Side-chain preferences in a minibinder against the UPF0398 protein BA_1582

A helical phenylalanine, set among other nonpolar side chains and bordered by glutamates and glutamines, marked the site examined on the UPF0398 protein BA_1582/GBAA_1582/BAS1466. The binder was a helical miniprotein of 70 residues.

Target sequence: MKVIAVTGYKPFELGIFKNDHPGVECIKKALRRKLTAFVEGGLEWVIISGQLGVELWTAEVVFEIQVEYPDLKLAVFTPFLEQEEGWKEDNREYYEFILSQADHVDSITKRKYESPEQFKLKNQIFIEKSDALLAVYDEEKPGSPKYIVEAAKKKGEIENYHSYFILFSDLQDIIEEEQWNNAE

Starting binder sequence: MREFFRDVIRRFEELVEEFRRRGNDESLLEEFIEALREIAGGSETLFRLLVINFFKRVGPELYRKYLRRR

The two are predicted to dock like this:
Amino acid sequence: MKVIAVTGYKPFELGIFKNDHPGVECIKKALRRKLTAFVEGGLEWVIISGQLGVELWTAEVVFEIQVEYPDLKLAVFTPFLEQEEGWKEDNREYYEFILSQADHVDSITKRKYESPEQFKLKNQIFIEKSDALLAVYDEEKPGSPKYIVEAAKKKGEIENYHSYFILFSDLQDIIEEEQWNNAE
Amino acid sequence: MREFFRDVIRRFEELVEEFRRRGNDESLLEEFIEALREIAGGSETLFRLLVINFFKRVGPELYRKYLRRR
């Protein structure tokens, strides 16, 4: 696979309100393990829509991987222009710096927000332009990733398109590993 | 507003270019890391992003050495 789309929960869906929350590092470790394995298998592009939460944490992980694997690239395709309008200042700074360091940035609709249709179009394009979906998502807790995950599963019924999941049980395994390592 | 945020990005890019002009001299790392901290303006999250992207731009060998010192 050469192109992977990444989705997942927004911070509030996980009860996370600051980037220094220990759950963030757990999610980033899970993302790093999956993405590094894909890179070693030939992955060239990670694509995200630039939403706070899993997607921007993925951008952080991609930057870390790029130190050792400079051929890996990050593309950000926003559903509409100025999606960070109205975000708190710290979140806007974080977002804007990430976009400034991405290898490609563009907007799907090239307009400001007008309707939910722009998110639907973004989801369709992400599934069509990628070879697979990586989702930090568990069906036990439906949330914002539900719709793109459903679109990916539909494509997988017809084509060779695979969905990869980081589940709550995977995150729990990482937490238990850290507790074991720290106890030693 | 937008110009303020572009100023942060501009200052970051200027530091990367200057470090390269000085031959990626590892003896200058602490000086440049401190400059990145000043650009971050007290935001630890932004500081970490600046540092990771700085090393992404200047090379993995220096990043490994930086991590060992920490």

All structures were predicted, and every change in binding was a computational estimate rather than a measurement. Each variant was made from, and compared with, the parent sequence, meaning the best design up to that point.

(1) Ile9→Asp + Pro60→Leu altered binder helices 1 and 4, where the original residues rested against target Ser100 and Val67, respectively. The variant's predicted engagement with the target remained about steady. Asp9 only grazed target Glu96, Phe97 and Ser100, while Leu60 reached target Val67 and Glu68. Both positions may have been tolerant, or their effects may have cancelled. Neither mutation was kept.

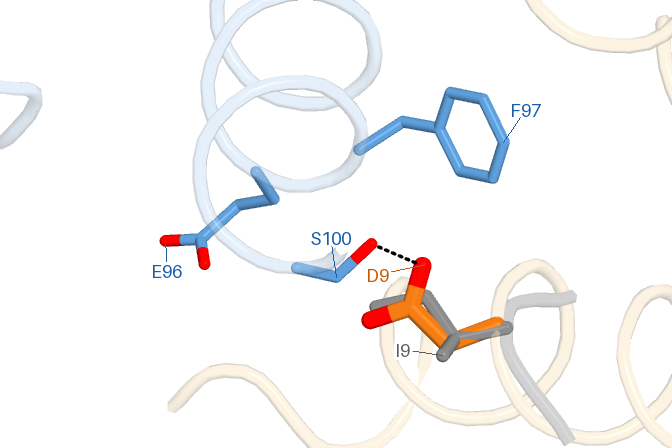
Ile9→Asp is shown with target Glu96, Phe97 and Ser100, the old side chain in gray, the new in orange and target residues in blue. Each close-up shows one of several predicted models, with close polar atoms joined by dashes; the description keeps to bonds found in a majority of the models.

(2) Phe12→Trp enlarged a helix 1 ring that lay against target Phe97 and Gln101. Introduced into this binder, it was a roughly neutral change for modelled binding and was not retained. Tryptophan met the same partners, suggesting that either aromatic ring could cover this surface.

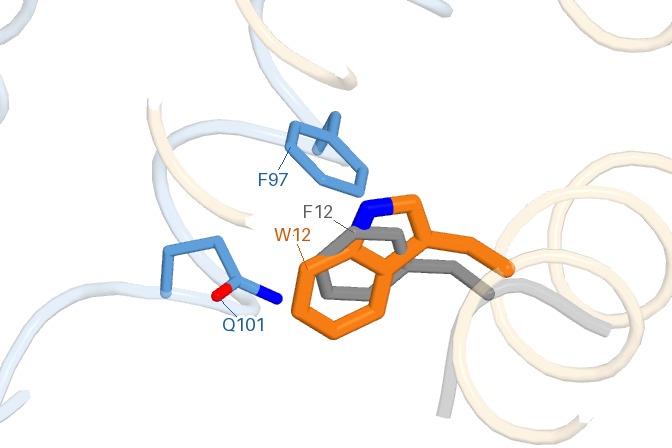
Phe12→Trp is shown with target Phe97 and Gln101.

(3) Asn53→Lys + Lys56→Thr changed binder helix 3. Asn53 had contacted target Phe63, Phe97 and Gln101, and Lys56 had hydrogen-bonded to target Gln66 and the Gln101 backbone. The variant was predicted to be strongly affinity-lowering and was discarded. Lys53 kept the same neighbours, but Thr56 merely brushed target Phe63 and Val67. The lost hydrogen bonds, a charge placed between aromatic rings, or both could have been responsible.

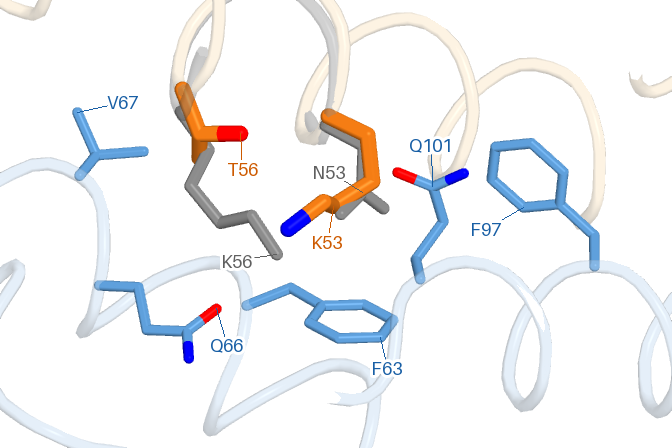
Asn53→Lys + Lys56→Thr is shown with target Phe63, Gln66, Val67, Phe97 and Gln101.

(4) Phe12→Ala replaced the binder ring adjoining target Phe97 and Gln101 with a methyl group. Following this mutation, the binder was expected to bind more weakly, and Phe12 stayed. Ala12 had no stable partner, and other contacts lapsed, including that of binder Asn53 with target Phe63. Alanine was probably too short to span the gap.

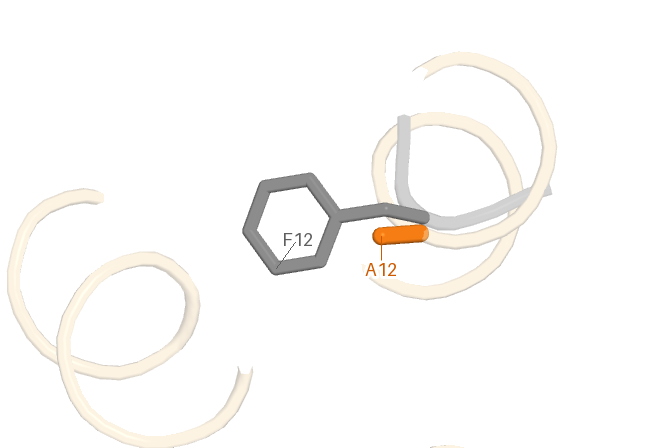
Phe12→Ala is shown with the old binder laid onto the new pose and no target residue near enough to draw.

(5) Leu49→Phe + Pro60→Ala replaced a helix 3 leucine nestled among target Phe63, Tyr94, Phe97 and Ile98, along with the proline on target Val67. Computed engagement faded sharply, and the pair was dropped. Phe49 exchanged target Phe63 for Glu60, binder Thr45 and Leu46 lost contacts, and Ala60 touched target Val67 and Glu68. A bulky ring may have unseated helix 3, although the proline's loss could also have contributed.

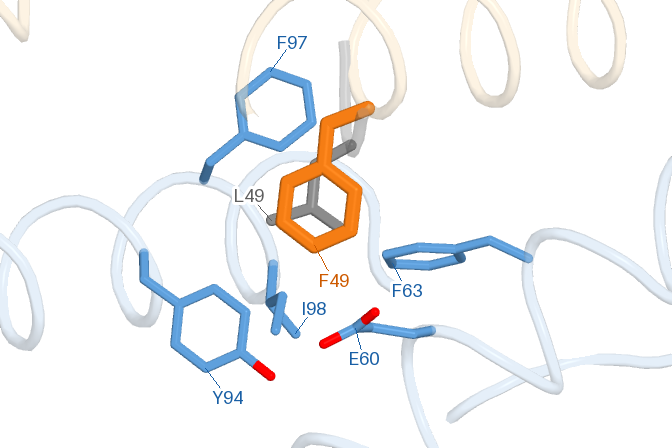
Leu49→Phe is shown with target Glu60, Phe63, Tyr94, Phe97 and Ile98.

(6) Phe12→Asn put a polar amide where the binder's ring had met target Phe97 and Gln101. It was a setback for predicted binding and was not kept. Asn12 made no persistent contact, and binder Leu49 lost target Phe63 and Ile98. Together with alanine and tryptophan, this implied that the parent sequence benefited from a large, hydrophobic side chain here.

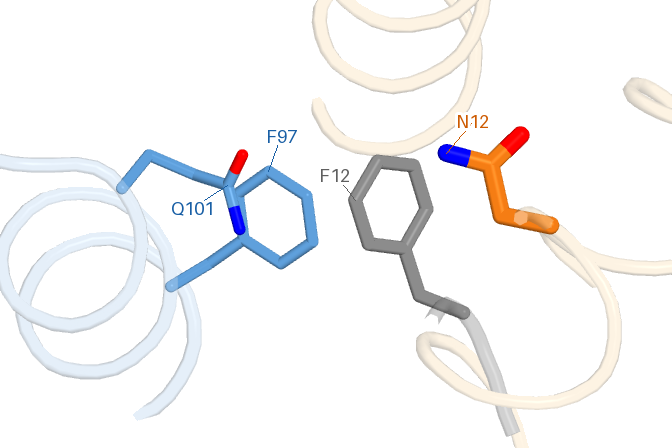
Phe12→Asn is shown with target Phe97 and Gln101.

(7) Lys56→Tyr exchanged the helix 3 lysine that hydrogen-bonded to target Gln66 and the Gln101 backbone. The model classed the variant as affinity-lowering, so lysine remained. Tyr56 leaned on target Gln66 and Pro70 but formed neither bond. A rigid ring presumably could not place its donor where the flexible lysine had.

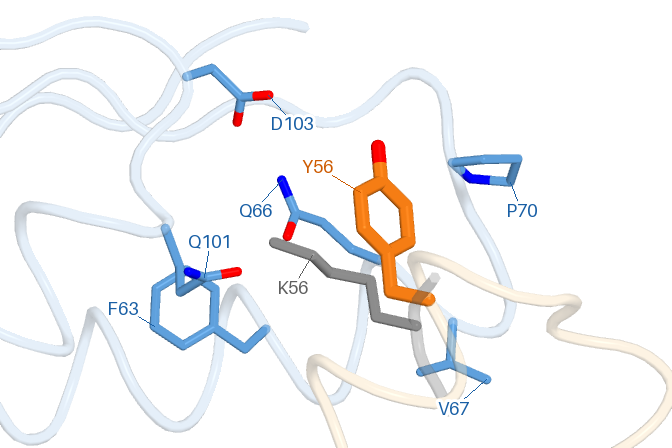
Lys56→Tyr is shown with target Phe63, Gln66, Val67, Pro70, Gln101 and Asp103.

(8) Ile52→Asn + Phe55→Met altered helix 3, where isoleucine sat against target Phe63 and Glu64 and phenylalanine skimmed target Val67. The resulting binder was predicted to bind more weakly and was set aside. Asn52 kept only faint contact, and Met55 had no steady partner. Reduced nonpolar cover over target Phe63 was a plausible cause, though the two mutations were not separated.

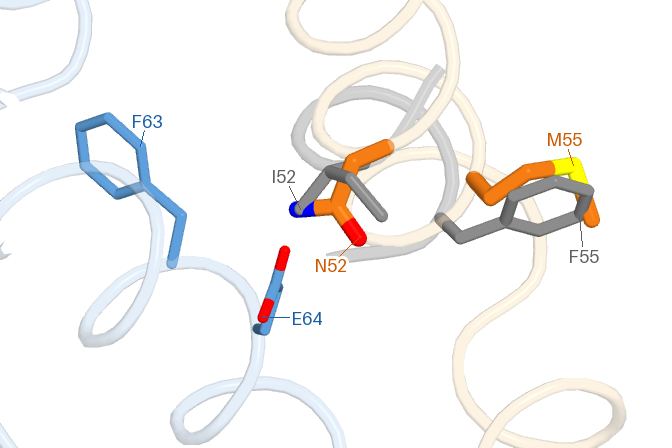
Ile52→Asn + Phe55→Met is shown with target Phe63 and Glu64.

(9) Arg2→Lys changed a loop residue near the binder's amino terminus that scarcely reached target Glu82. Modelled engagement stayed much the same, and arginine was retained. Lys2 found no regular partner; conserving the charge while giving up so marginal a contact probably cost little.

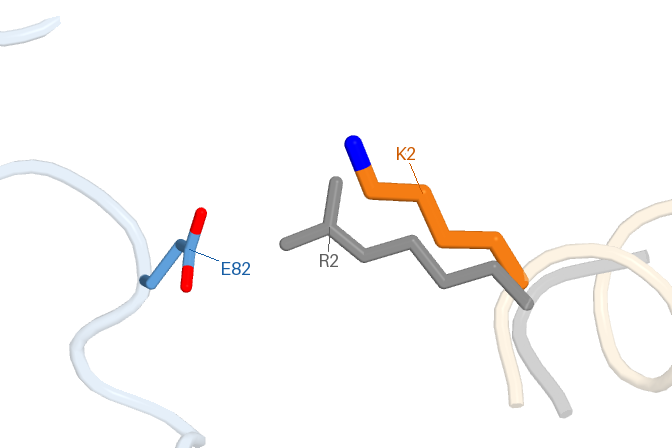
Arg2→Lys is shown with target Glu82.

(10) Ile9→Val + Val58→Met shortened the helix 1 residue on target Ser100 and lengthened a helix 3 residue with no consistent target contact. The pair was an improvement for predicted binding and entered the parent sequence. Val9 still met target Ser100, Met58 remained unengaged, and binder Met1 gained target Arg92. These small differences did not explain the gain or assign it to either mutation.

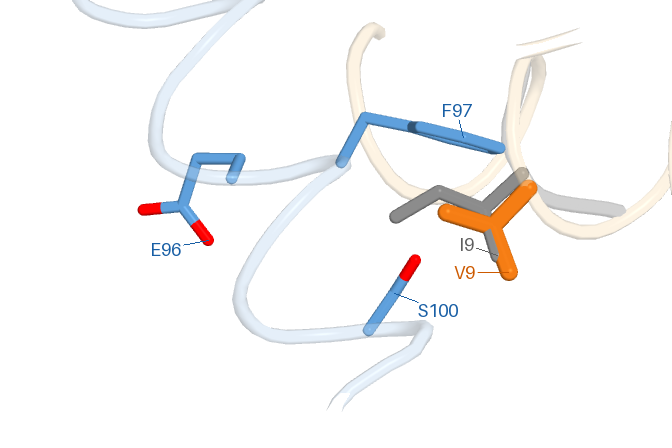
Ile9→Val is shown with target Glu96, Phe97 and Ser100.

(11) Leu46→Ile + Lys56→Arg replaced the helix 3 leucine on target Phe97 and the lysine that adjoined target Phe63 and bonded to Gln66 and the Gln101 backbone. The variant was computed to be broadly affinity-preserving and was not adopted. Ile46 shifted to target Glu93 and Tyr94. Arg56 lost the Gln66 bond but bonded to both backbone and side chain of target Gln101, suggesting that another long, flexible donor could serve.

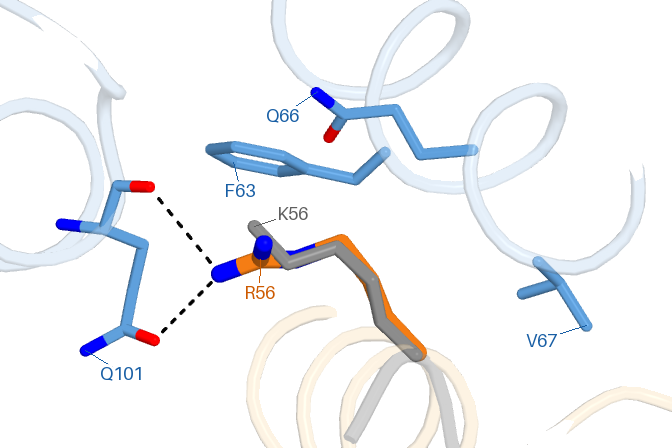
Lys56→Arg is shown with target Phe63, Gln66, Val67 and Gln101.

(12) Glu13→Asp + Gly59→Ala affected a helix 1 glutamate hydrogen-bonded to target Gln101 and a loop glycine just within reach of target Val67. Afterwards, the binder was expected to bind far more weakly, and both mutations were rejected. Neither new residue held a target contact, and binder Lys56 lost its bond to the target Gln101 backbone. Aspartate's shorter reach, or strain in a loop deprived of glycine, may have been responsible.

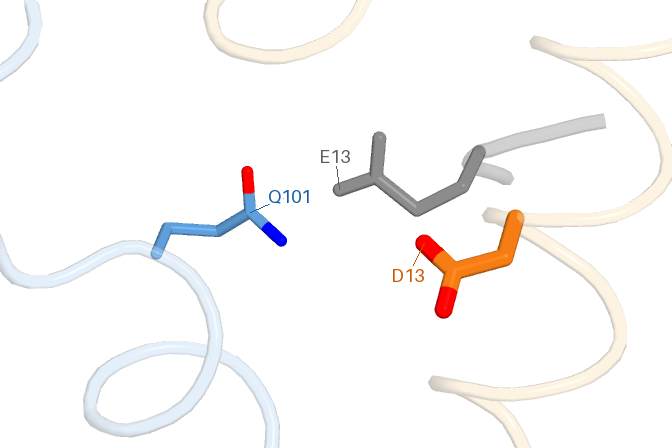
Glu13→Asp is shown with target Gln101.

(13) Val9→Lys introduced a charge at the helix 1 position facing target Ser100. Predicted engagement held roughly steady, and valine stayed. Lys9 kept that contact, perhaps leaving its charged tip in solvent. The bond from binder Glu13 to target Gln101 disappeared, hinting that its loss alone did not account for the preceding result.

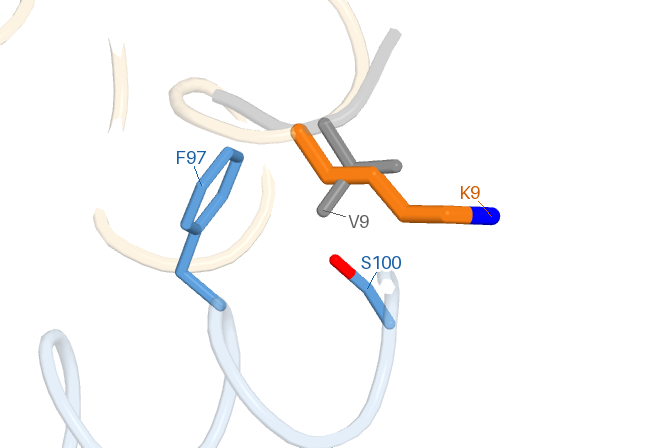
Val9→Lys is shown with target Phe97 and Ser100.

(14) Phe5→Lys + Asn53→Met replaced a helix 1 ring lying along target Arg92, Glu93 and Glu96, and the asparagine beside target Phe63, Phe97 and Gln101. The combination was a large setback for modelled binding and was discarded. Lys5 only grazed target Glu96. Met53 kept its neighbours, but binder Phe12 and Glu13 both lost target Gln101. Crowding by methionine and poorer packing by lysine were both possible causes.

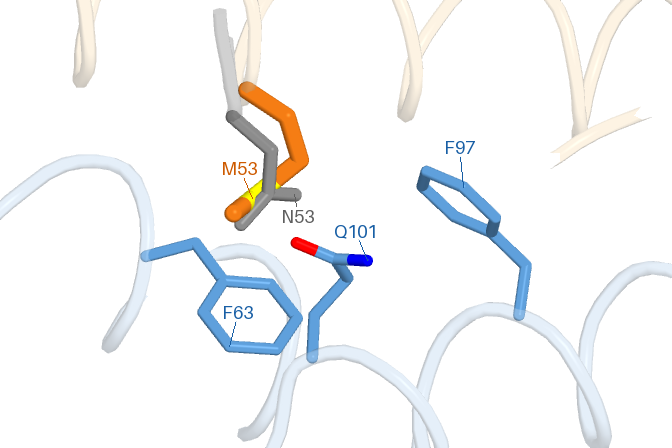
Asn53→Met is shown with target Phe63, Phe97 and Gln101.

(15) Phe5→Val substituted a small, branched side chain for the same ring on target Arg92, Glu93 and Glu96. The variant was predicted to be affinity-enhancing and became the parent sequence. Val5 contacted target Glu93, Glu96 and Phe97. Binder Val8 and Val9 also reached target Phe97, whereas binder Phe12 left both it and Gln101. The smaller residue probably let helix 1 settle differently around the target ring.

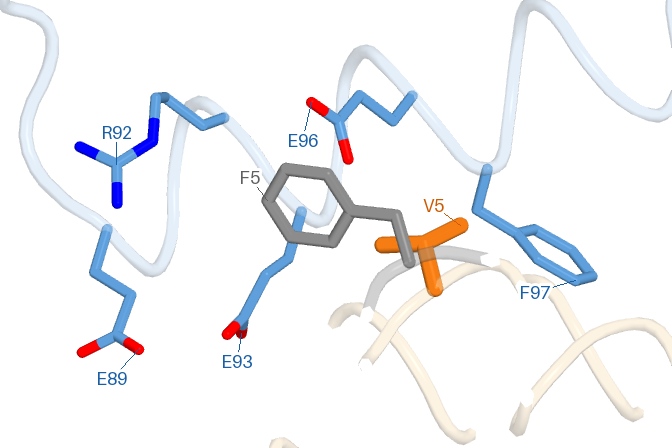
Phe5→Val is shown with target Glu89, Arg92, Glu93, Glu96 and Phe97.

(16) Met1→His + Ile52→Asn changed the binder's first residue, which brushed target Glu96 and Ser100, and the isoleucine now covering target Phe63, Glu64 and Val67. With these mutations the binder was modelled to bind far more weakly, and neither was kept. Both new residues made only glancing contacts, and binder Val5 lost target Phe97. The recurrence of Asn52 in a poorer variant pointed to lost hydrophobic packing, although it was never tested alone.

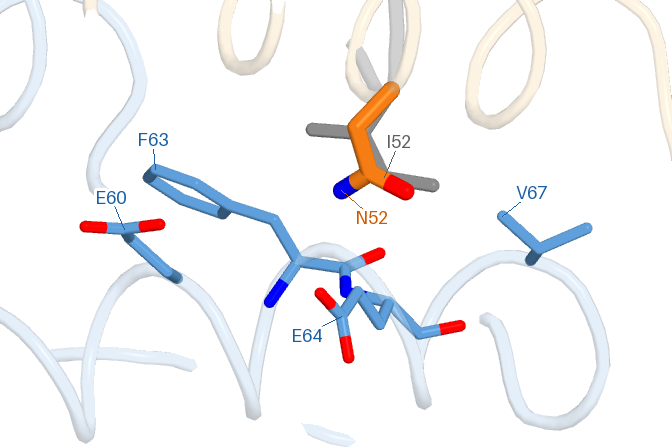
Ile52→Asn is shown with target Glu60, Phe63, Glu64 and Val67.

The best design was variant 15, which carried Phe5→Val + Ile9→Val + Val58→Met. It ranked far above the start in predicted binding, and its interface was modelled with confidence.

Final binder sequence: MREFVRDVVRRFEELVEEFRRRGNDESLLEEFIEALREIAGGSETLFRLLVINFFKRMGPELYRKYLRRR

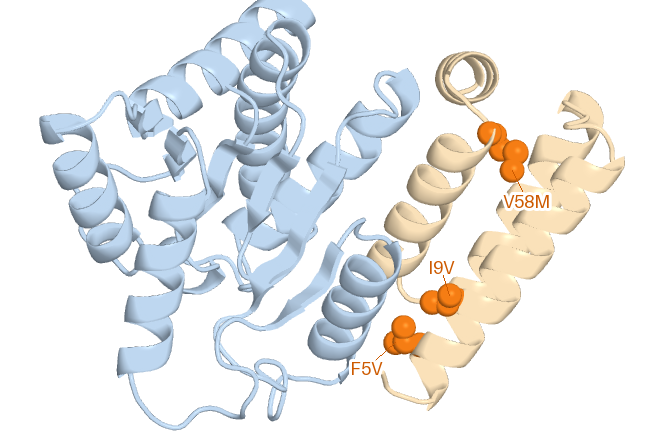
The final complex is shown with the target in pale blue, the binder in pale orange and side chains that differ from the start as orange spheres.

Overall, the predictions favored aliphatic cover over the target's Phe63, Val67, Tyr94, Phe97 and Ile98. Binder helix 3 supplied much of it through Leu46, Leu49, Leu50 and Ile52, with a compact Asn53 alongside. At binder position 56, a long donor such as lysine or arginine reached the backbone of target Gln101. On helix 1, valine was preferred to phenylalanine at position 5 and joined Val8 and Val9 around target Phe97, although position 9 had earlier tolerated charge. Position 12 favored a large aromatic residue, at least while binder Phe5 was present. At the rim, binder Arg48 and Arg64 formed salt bridges with target Glu60 and Glu68, but neither arginine was varied.

The predictions argued directly against alanine or asparagine at binder position 12 and tyrosine at 56. With less certainty, because the evidence came from paired mutations, they also discouraged an aromatic ring at 49, a small polar residue at 52 or 56, lysine or methionine at 53, lysine at 5, and shortening Glu13 while replacing Gly59.